Target, the antitoxin PasI (RatB) from Sporomusaceae: MKQITIEIQCRLPADKKTLSLQASPGATVAEVLAEAGLTGISEAIVVYNGQAVCPDDKLTADGVIIILPLLCGG

Starting antibody Fv, numbered sequentially along each chain: VH: QVKLQQSGAEFVKAGASVKLSCKTSGYDFLYYNTHWVKQSPGQGLEWIGEIFPKYGNTNYNQKFKGKATLTVDKSSSTAYMHLNSLTSEDSAVYYCTSSDVIMTSWGQGTTVTVSS VL: DIELTQSPLSLPVSLGDQASISCTSSQSVRLNKVNTLLHWYLQKPGQSPKLLIYTASNRASGVPDRFSGSGSGTDFTLKISRVEAADLGIYFCSQNLKISWTFGGGTKLEIK

Here is the predicted structure of the unmutated complex.
């Protein structure tokens, strides 16, 4: 099964980093972030190729996940 | 400094096509969505669609599928919108705008005037 | 698509008045427990729209604190505590919870 390439840009001030990994098509956002060691970001906004996504949303193509700072303090 | 510089006004006849440009600078063009938004005279704002330049993937408002085509030139950090089969209903100001998740930077707008 | 309905369409004020603008969505625009993807823009005459409030209640950089946003779920309000001449123009709410961005029809803030 063909892997997809996911670039991850964490833009959180305390944990800025960029990395790339391979995932199976249909992996969830949560699974990919966990593989990248990026857990505990439940209140951040996660964007996949420009669209806000939830942890259970699936990744089906090469792309970029961007993790943005918490925008409001709940 | 973030800048989105749009191409000049277009005066075209009905049935023609037009290609609008949006030259960007001051940010990482490949990793921010570029959107296009229509504003008819005295009207509200309508989202046309978006393109993610790194991979070229697009999403369109259903109303504009078949009317608008979004492309980019990665090397010049420029986004384009092609509008086909123009009618007087396409006369509007068209904005490009960039987003990480929120539209924060807007171009100055390009006026398209379609004559019969 | 999520429809956004603004009220009123025109809001005449005197300088120094309080102003209140409503935006109602056809369905929830809540992304998660803390983030709601409802935004406010101001378009001054002859200018492009500018971001005013993002995620319901957060002021964009440089926006004075006399602007405040509130609401959750489907009902949202933008308040201006003391209207200044620079605040005149058309206010739009917008959402991007789904793929398609949508905008409210606009509220024109103008002098009585």
């Amino acid at each position: 099964m063909k892997q997809i390439t996911i670039e991850i840009q964490c833009r959180l001030p305390a944990d800025k980093k960029t990395l790339s990994l391979q995932a199976s098509p249909g992996a969830t956002v949560a699974e990919v972030l966990a593989e990248a060691g990026l857990t505990g970001i439940s209140e951040a906004i996660v964007v996949y190729n420009g669209q806000a996504v939830c942890p259970d949303d699936k990744l089906t193509a090469d792309g970029v996940i961007i993790i943005l700072p918490l925008l409001c303090g709940g | 400094q973030v800048k989105l510089q749009q191409s000049g006004a277009e005066f075209v006849k009905a049935g023609a096509s037009v290609k609008l440009s949006c030259k960007t600078s001051g940010y990482d063009f490949l990793y921010y969505n570029t959107h296009w938004v229509k504003q008819s005279p005295g009207q509200g704002l309508e989202w046309i669609g978006e393109i993610f330049p790194k991979y070229g993937n697009t999403n369109y408002n259903q109303k504009f599928k078949g009317k608008a085509t979004l492309t980019v030139d990665k090397s010049s950090s420029t986004a384009y919108m092609h509008l086909n089969s123009l009618t007087s209903e396409d006369s509007a100001v068209y904005y490009c705008t960039s987003s990480d998740v929120i539209m924060t930077s807007w171009g100055q707008g390009t006026t398209v005037t379609v004559s019969s | 698509d999520i429809e956004l309905t603004q009220s009123p369409l025109s809001l005449p004020v005197s300088l120094g008045d309080q102003a209140s603008i409503s935006c109602t969505s056809s369905q929830s625009v809540r992304l998660n427990k803390v983030n709601t993807l409802l935004h406010w823009y101001l378009q001054k005459p002859g200018q492009s729209p500018k971001l005013l409030i993002y995620t319901a209640s957060n002021r964009a950089s440089g926006v004075p604190d006399r602007f405040s946003g509130s609401g959750s779920g489907t009902d949202f309000t933008l308040k201006i505590s003391r209207v200044e001449a620079a605040d005149l123009g058309i206010y739009f709410c917008s959402q991007n919870l789904k793929i398609s961005w949508t905008f409210g029809g606009g509220t024109k803030l103008e002098i009585k």

The site spanned several target strands and their adjoining loops. The heavy chain initially covered target E7, R11, V47, N49, G50, D62 to V64 and L68, while the light chain lay across target E43, I45, A52 and the tail from L70 to C72. All structures and outcomes here are computed predictions, and real binding may differ.

## Variant 1

Heavy M103D/light Y54F ranked better than the start, and both edits were carried forward. Neither methionine nor aspartate at heavy 103, in CDR-H3, held a steady contact, and the light framework ring lost its contact with target L71. Elsewhere, heavy E50 gained a hydrogen bond to target Q51, and heavy F52 and K54 reached target G50 and V64, while heavy Y55 and V101 lost some packing. The benefit may have come from this resettling, but neither edit can be singled out.

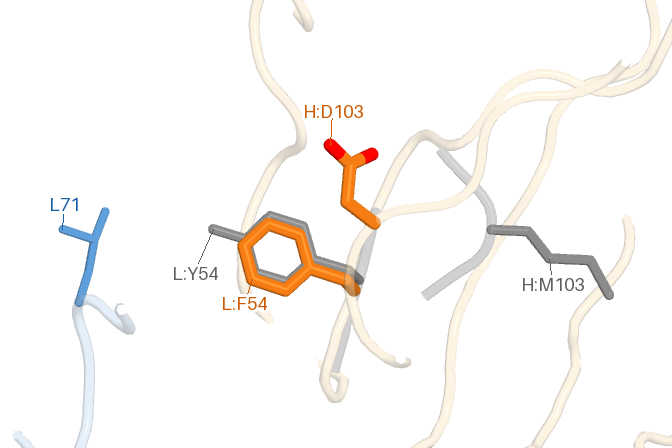
Light Y54F and heavy M103D with target L71, showing old side chains in gray, new ones in orange and the target's residues in blue. Throughout, dashed lines are the polar contacts of just the one model drawn; the discussion ignores those that don't recur across predictions.

## Variant 2

With heavy Y31T/light L31F, predicted binding was far weaker than for the running best. In CDR-H1, the tyrosine had hydrogen-bonded to target E7 and lain against Q9 and V64; in CDR-L1, the leucine had rested on target I45 and A52. The variant could not be placed reliably. Threonine may have been too short, phenylalanine too bulky, or both.

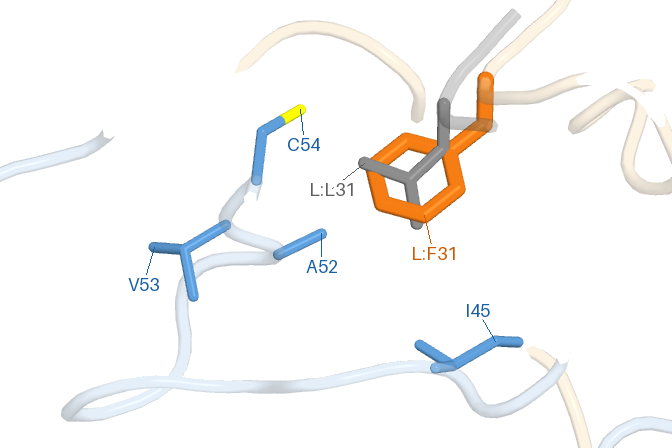
Light L31F with target I45, A52, V53 and C54.

## Variant 3

Heavy D100S/light L37I came out far behind in the prediction. The CDR-H3 aspartate had leaned on target L68, whereas the smaller serine only grazed L68 and V47. In CDR-L1, isoleucine lost the leucine's marginal contact with target I45 and A52. These modest losses do not fully explain so large a drop.

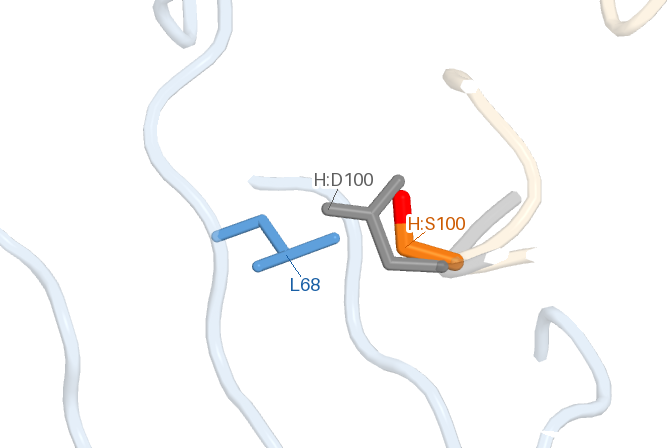
Heavy D100S with target L68.

## Variant 4

Predicted binding was stronger with heavy D100N/light A60K, which became the running best. Asparagine, similar to aspartate in size but uncharged, kept the contact with target L68. The CDR-L2 lysine had no steady partner. Target R11 exchanged a hydrogen bond from heavy Y32 for a salt bridge with heavy D28, and heavy Y55 regained target V64. Either edit could have contributed.

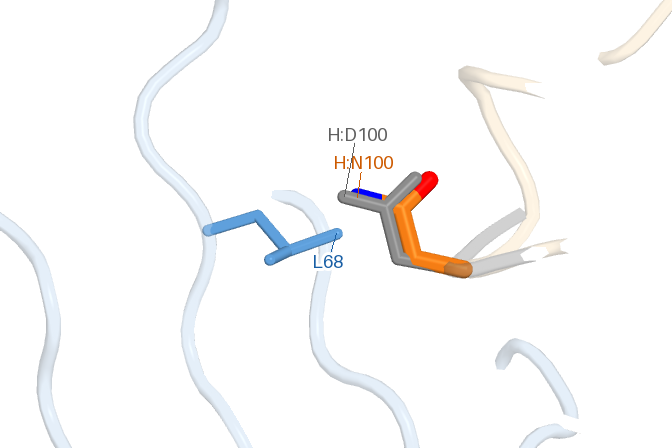
Heavy D100N with target L68.

## Variant 5

Heavy F52N/Y55N ranked far worse. These CDR-H2 rings had covered neighbouring target loops, the phenylalanine at N49, G50 and V64, the tyrosine at D62, G63 and V64. No dependable arrangement of the complex emerged with the asparagines. Glycines leave backbone exposed for flat rings to lie against, and small amides probably could not replace that coverage.

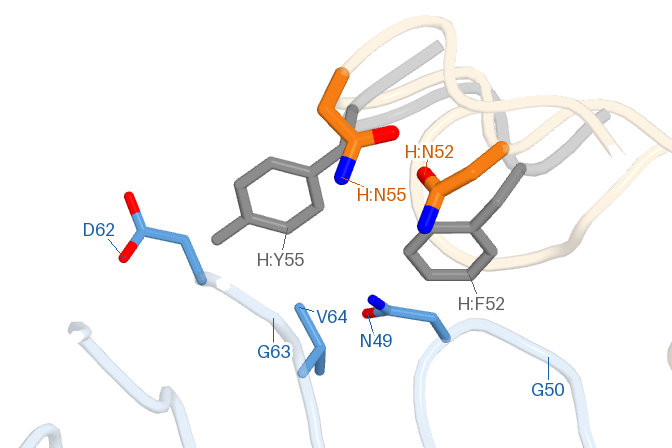
Heavy F52N/Y55N laid onto the earlier design's pose, with target N49, G50, D62, G63 and V64.

## Variant 6

Heavy I102V/light V34N came out about level in the prediction and was not kept. Shortening the CDR-H3 isoleucine reduced its packing against target L68 to a faint touch on L68 and I45. In CDR-L1, asparagine preserved the valine's contact with target E43 and added a hydrogen bond to it through the binder's backbone. A small loss and a small gain may have cancelled.

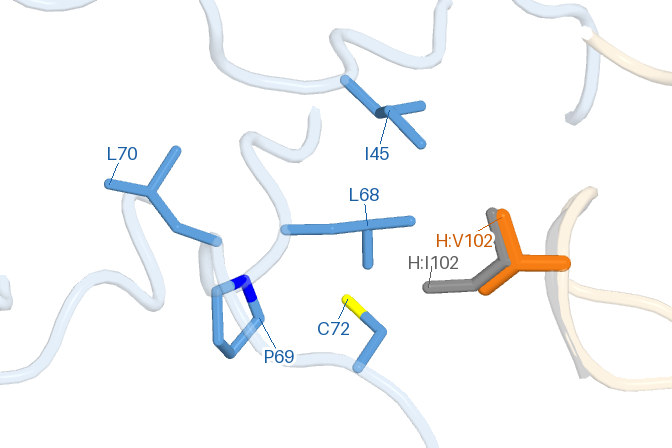
Heavy I102V with target I45, L68, P69, L70 and C72.

## Variant 7

For heavy N100V/light N32Y, predicted binding was far weaker. Heavy N100 had rested against target L68, while light N32, in CDR-L1, had touched target E43 and hydrogen-bonded to the backbone of A44. The new complex was too uncertain to read. Tyrosine is probably too long to reproduce that bond, though the branched valine may also have disturbed CDR-H3.

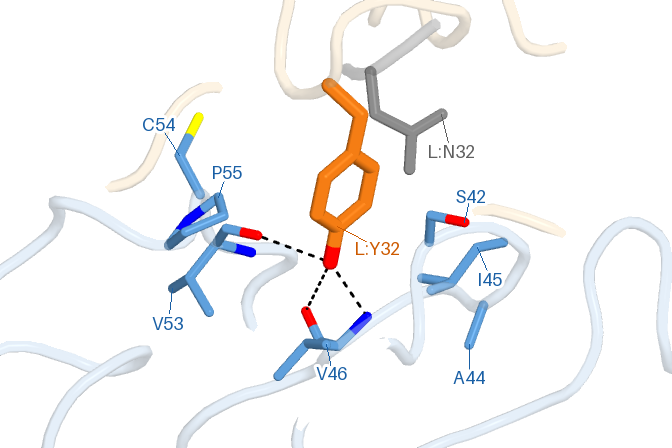
Light N32Y with target residues including S42, A44, I45 and V53.

## Variant 8

Heavy Y32E/light W101L came out ahead in the prediction and became the running best. The CDR-H1 tyrosine had by now only brushed target R11, and the glutamate made no lasting contact. Neither tryptophan nor leucine in CDR-L3 steadily engaged the target. A negative charge near target R11 could be favorable at a distance, but the contacts do not explain the gain.

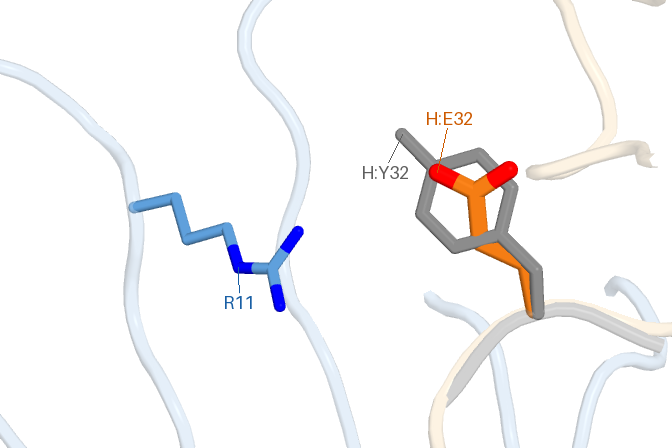
Heavy Y32E with target R11.

## Variant 9

Heavy F52I/Y55K ranked far worse than the running best. The phenylalanine had lain over target N49 and G50, the tyrosine over target D62 and G63, and without them the binder found no convincing placement. Isoleucine is hydrophobic and lysine could in principle pair with target D62, yet together they were no substitute. This suggests that ring shape mattered at one or both positions.

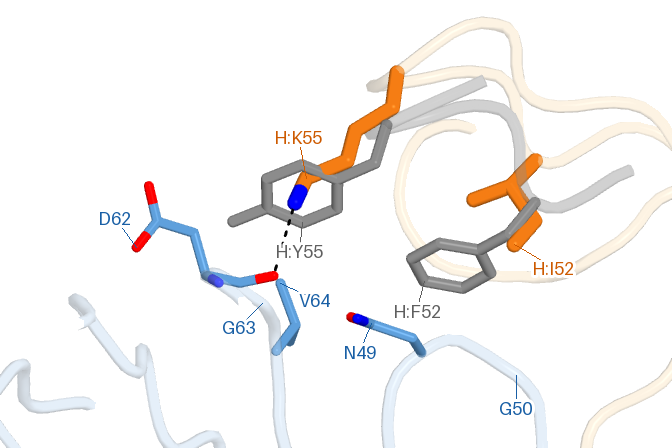
Heavy F52I/Y55K with target N49, G50, D62, G63 and V64.

## Variant 10

Light N35L/F54H weakened predicted binding. In CDR-L1, leucine kept the asparagine's packing against target I45 and L70 but could not form its hydrogen bond to the E43 backbone. The framework histidine lost the contact that phenylalanine now made with target C72. Although some packing appeared elsewhere, light L31, N32 and V34 let go of target I45, A44 and E43 respectively, so the asparagine may have been positioning its whole loop.

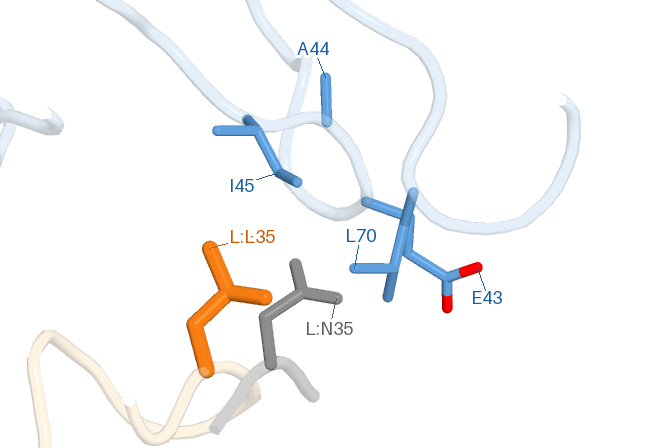
Light N35L with target E43, A44, I45 and L70.

## Variant 11

Heavy D103K/light F54Y ranked worse. In the running best, heavy D103 sat against target C72 and hydrogen-bonded to the G73 backbone; lysine merely touched G73. The restored light tyrosine traded packing on target C72 for a hydrogen bond to the L71 backbone. Further off, some packing was gained, but heavy Y31 lost its bond to target E7. A lysine side chain cannot accept a hydrogen bond as aspartate does, which may be part of the cost.

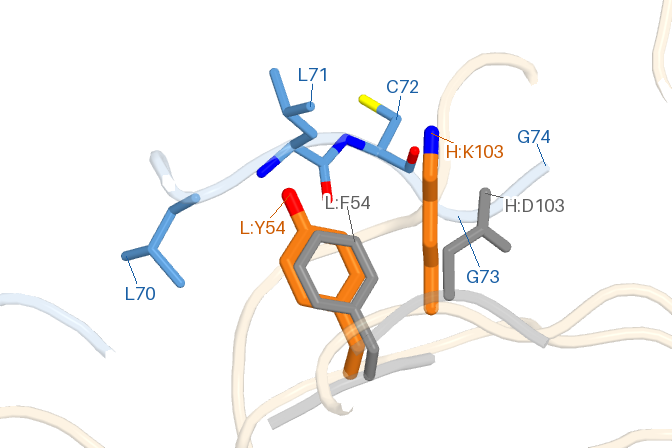
Light F54Y and heavy D103K with the target tail from L70 to G74.

## Variant 12

The prediction put heavy N33W/Y55P far behind. Heavy N33, in CDR-H1, had nestled against target G50 and hydrogen-bonded to its backbone, while heavy Y55 had covered target D62 and G63. No trustworthy complex resulted. Tryptophan plausibly crowded that close approach, and proline both removed an aromatic ring and may have constrained CDR-H2.

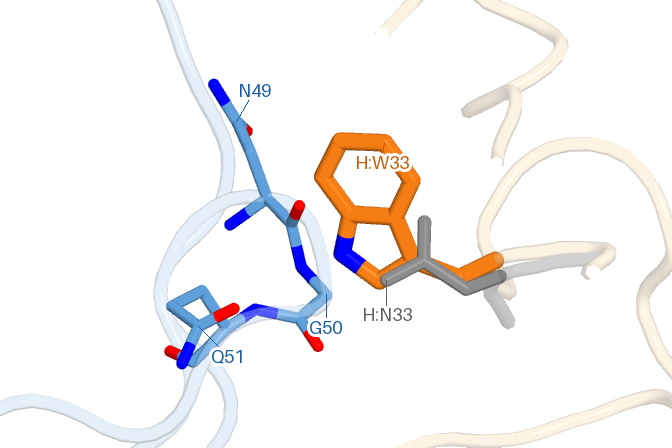
Heavy N33W laid onto the earlier design's pose, with target N49, G50 and Q51.

## Variant 13

Predicted binding was weaker with heavy K54Y/light K33R. The lysines, in CDR-H2 and CDR-L1, had just skimmed target E7 and E43 respectively, and neither replacement held a contact. Heavy Y55 reached target N49, but heavy Y31 lost its hydrogen bond to target E7. That loss, or the removal of a positive charge near E7, might account for the decline.

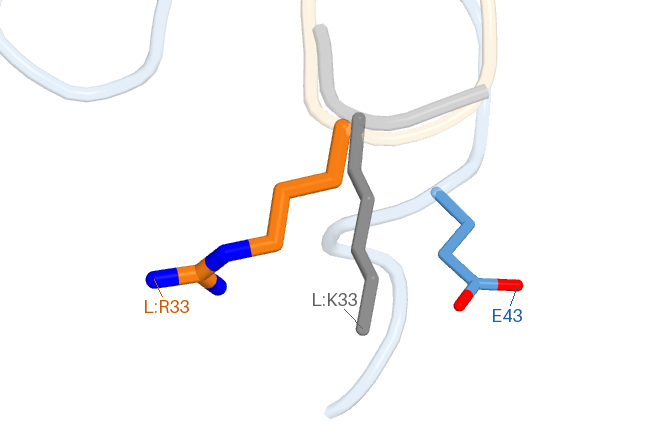
Light K33R with target E43.

## Variant 14

Light L31F/L38I, both in CDR-L1, ranked far worse. Phenylalanine kept the leucine's contacts with target I45 and A52 and extended to V53 and C54, while light 38 had no steady contact before or after. Packing also grew elsewhere, so the contacts do not explain the fall. Both variants carrying light L31F fared very poorly, which casts suspicion on the ring, although it was never tested alone.

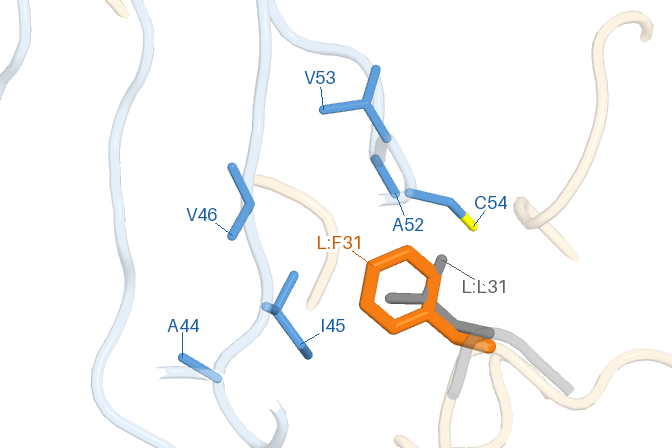
Light L31F with target A44 to V46 and A52 to C54.

## Variant 15

Heavy Y31P/light S61T came out behind in the prediction. Proline retained the tyrosine's contacts with target V64 and I66 but gave up Q9 and E7, including the hydrogen bond. In CDR-L2, threonine lost the serine's slight touch on target C72. Heavy N33 also lost packing against target G50. New salt bridges, from heavy E32 to target R11 and heavy K54 to target E7, apparently did not compensate.

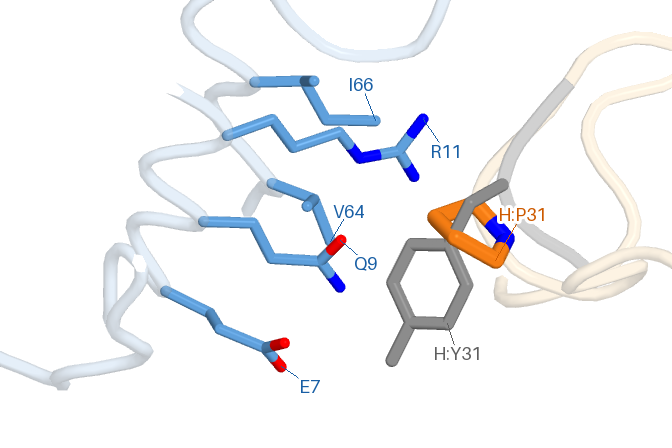
Heavy Y31P with target E7, Q9, R11, V64 and I66.

## The final design

Variant 8 was the overall best and ranked far better than the start. It carried heavy Y32E/D100N/M103D and light Y54F/A60K/W101L.

Final sequence: VH: QVKLQQSGAEFVKAGASVKLSCKTSGYDFLYENTHWVKQSPGQGLEWIGEIFPKYGNTNYNQKFKGKATLTVDKSSSTAYMHLNSLTSEDSAVYYCTSSNVIDTSWGQGTTVTVSS VL: DIELTQSPLSLPVSLGDQASISCTSSQSVRLNKVNTLLHWYLQKPGQSPKLLIFTASNRKSGVPDRFSGSGSGTDFTLKISRVEAADLGIYFCSQNLKISLTFGGGTKLEIK

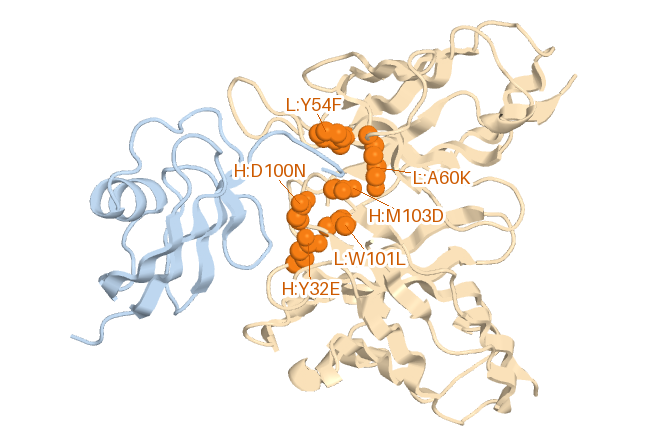
The final complex, with the target pale blue, the binder pale orange and side chains that differ from the start as orange spheres.

On the heavy chain, the predictions favored tyrosine at 31, bonding to target E7 while covering V64 and I66, and aromatic rings at 52 and 55 over the loops containing target G50 and G63. Compact polar side chains suited the target's exposed backbone: heavy N33 at G50, heavy D103 at G73, light N32 at A44 and light N35 at E43. Aliphatic residues covered its hydrophobic surface, with light L31 on I45 and A52, heavy V101 on V47 and A52, and heavy I102 on L70. Light F54 and K60 met target C72, and the best designs had asparagine at heavy 100.

The predictions disfavored variants that removed the rings at heavy 31, 52 or 55, replaced the backbone-binding residues with larger or nonpolar ones, or enlarged light 31. Because the edits came in pairs, these preferences are inferences. Overall, preserving the rings and backbone hydrogen bonds appeared to matter more for predicted binding than adding contacts.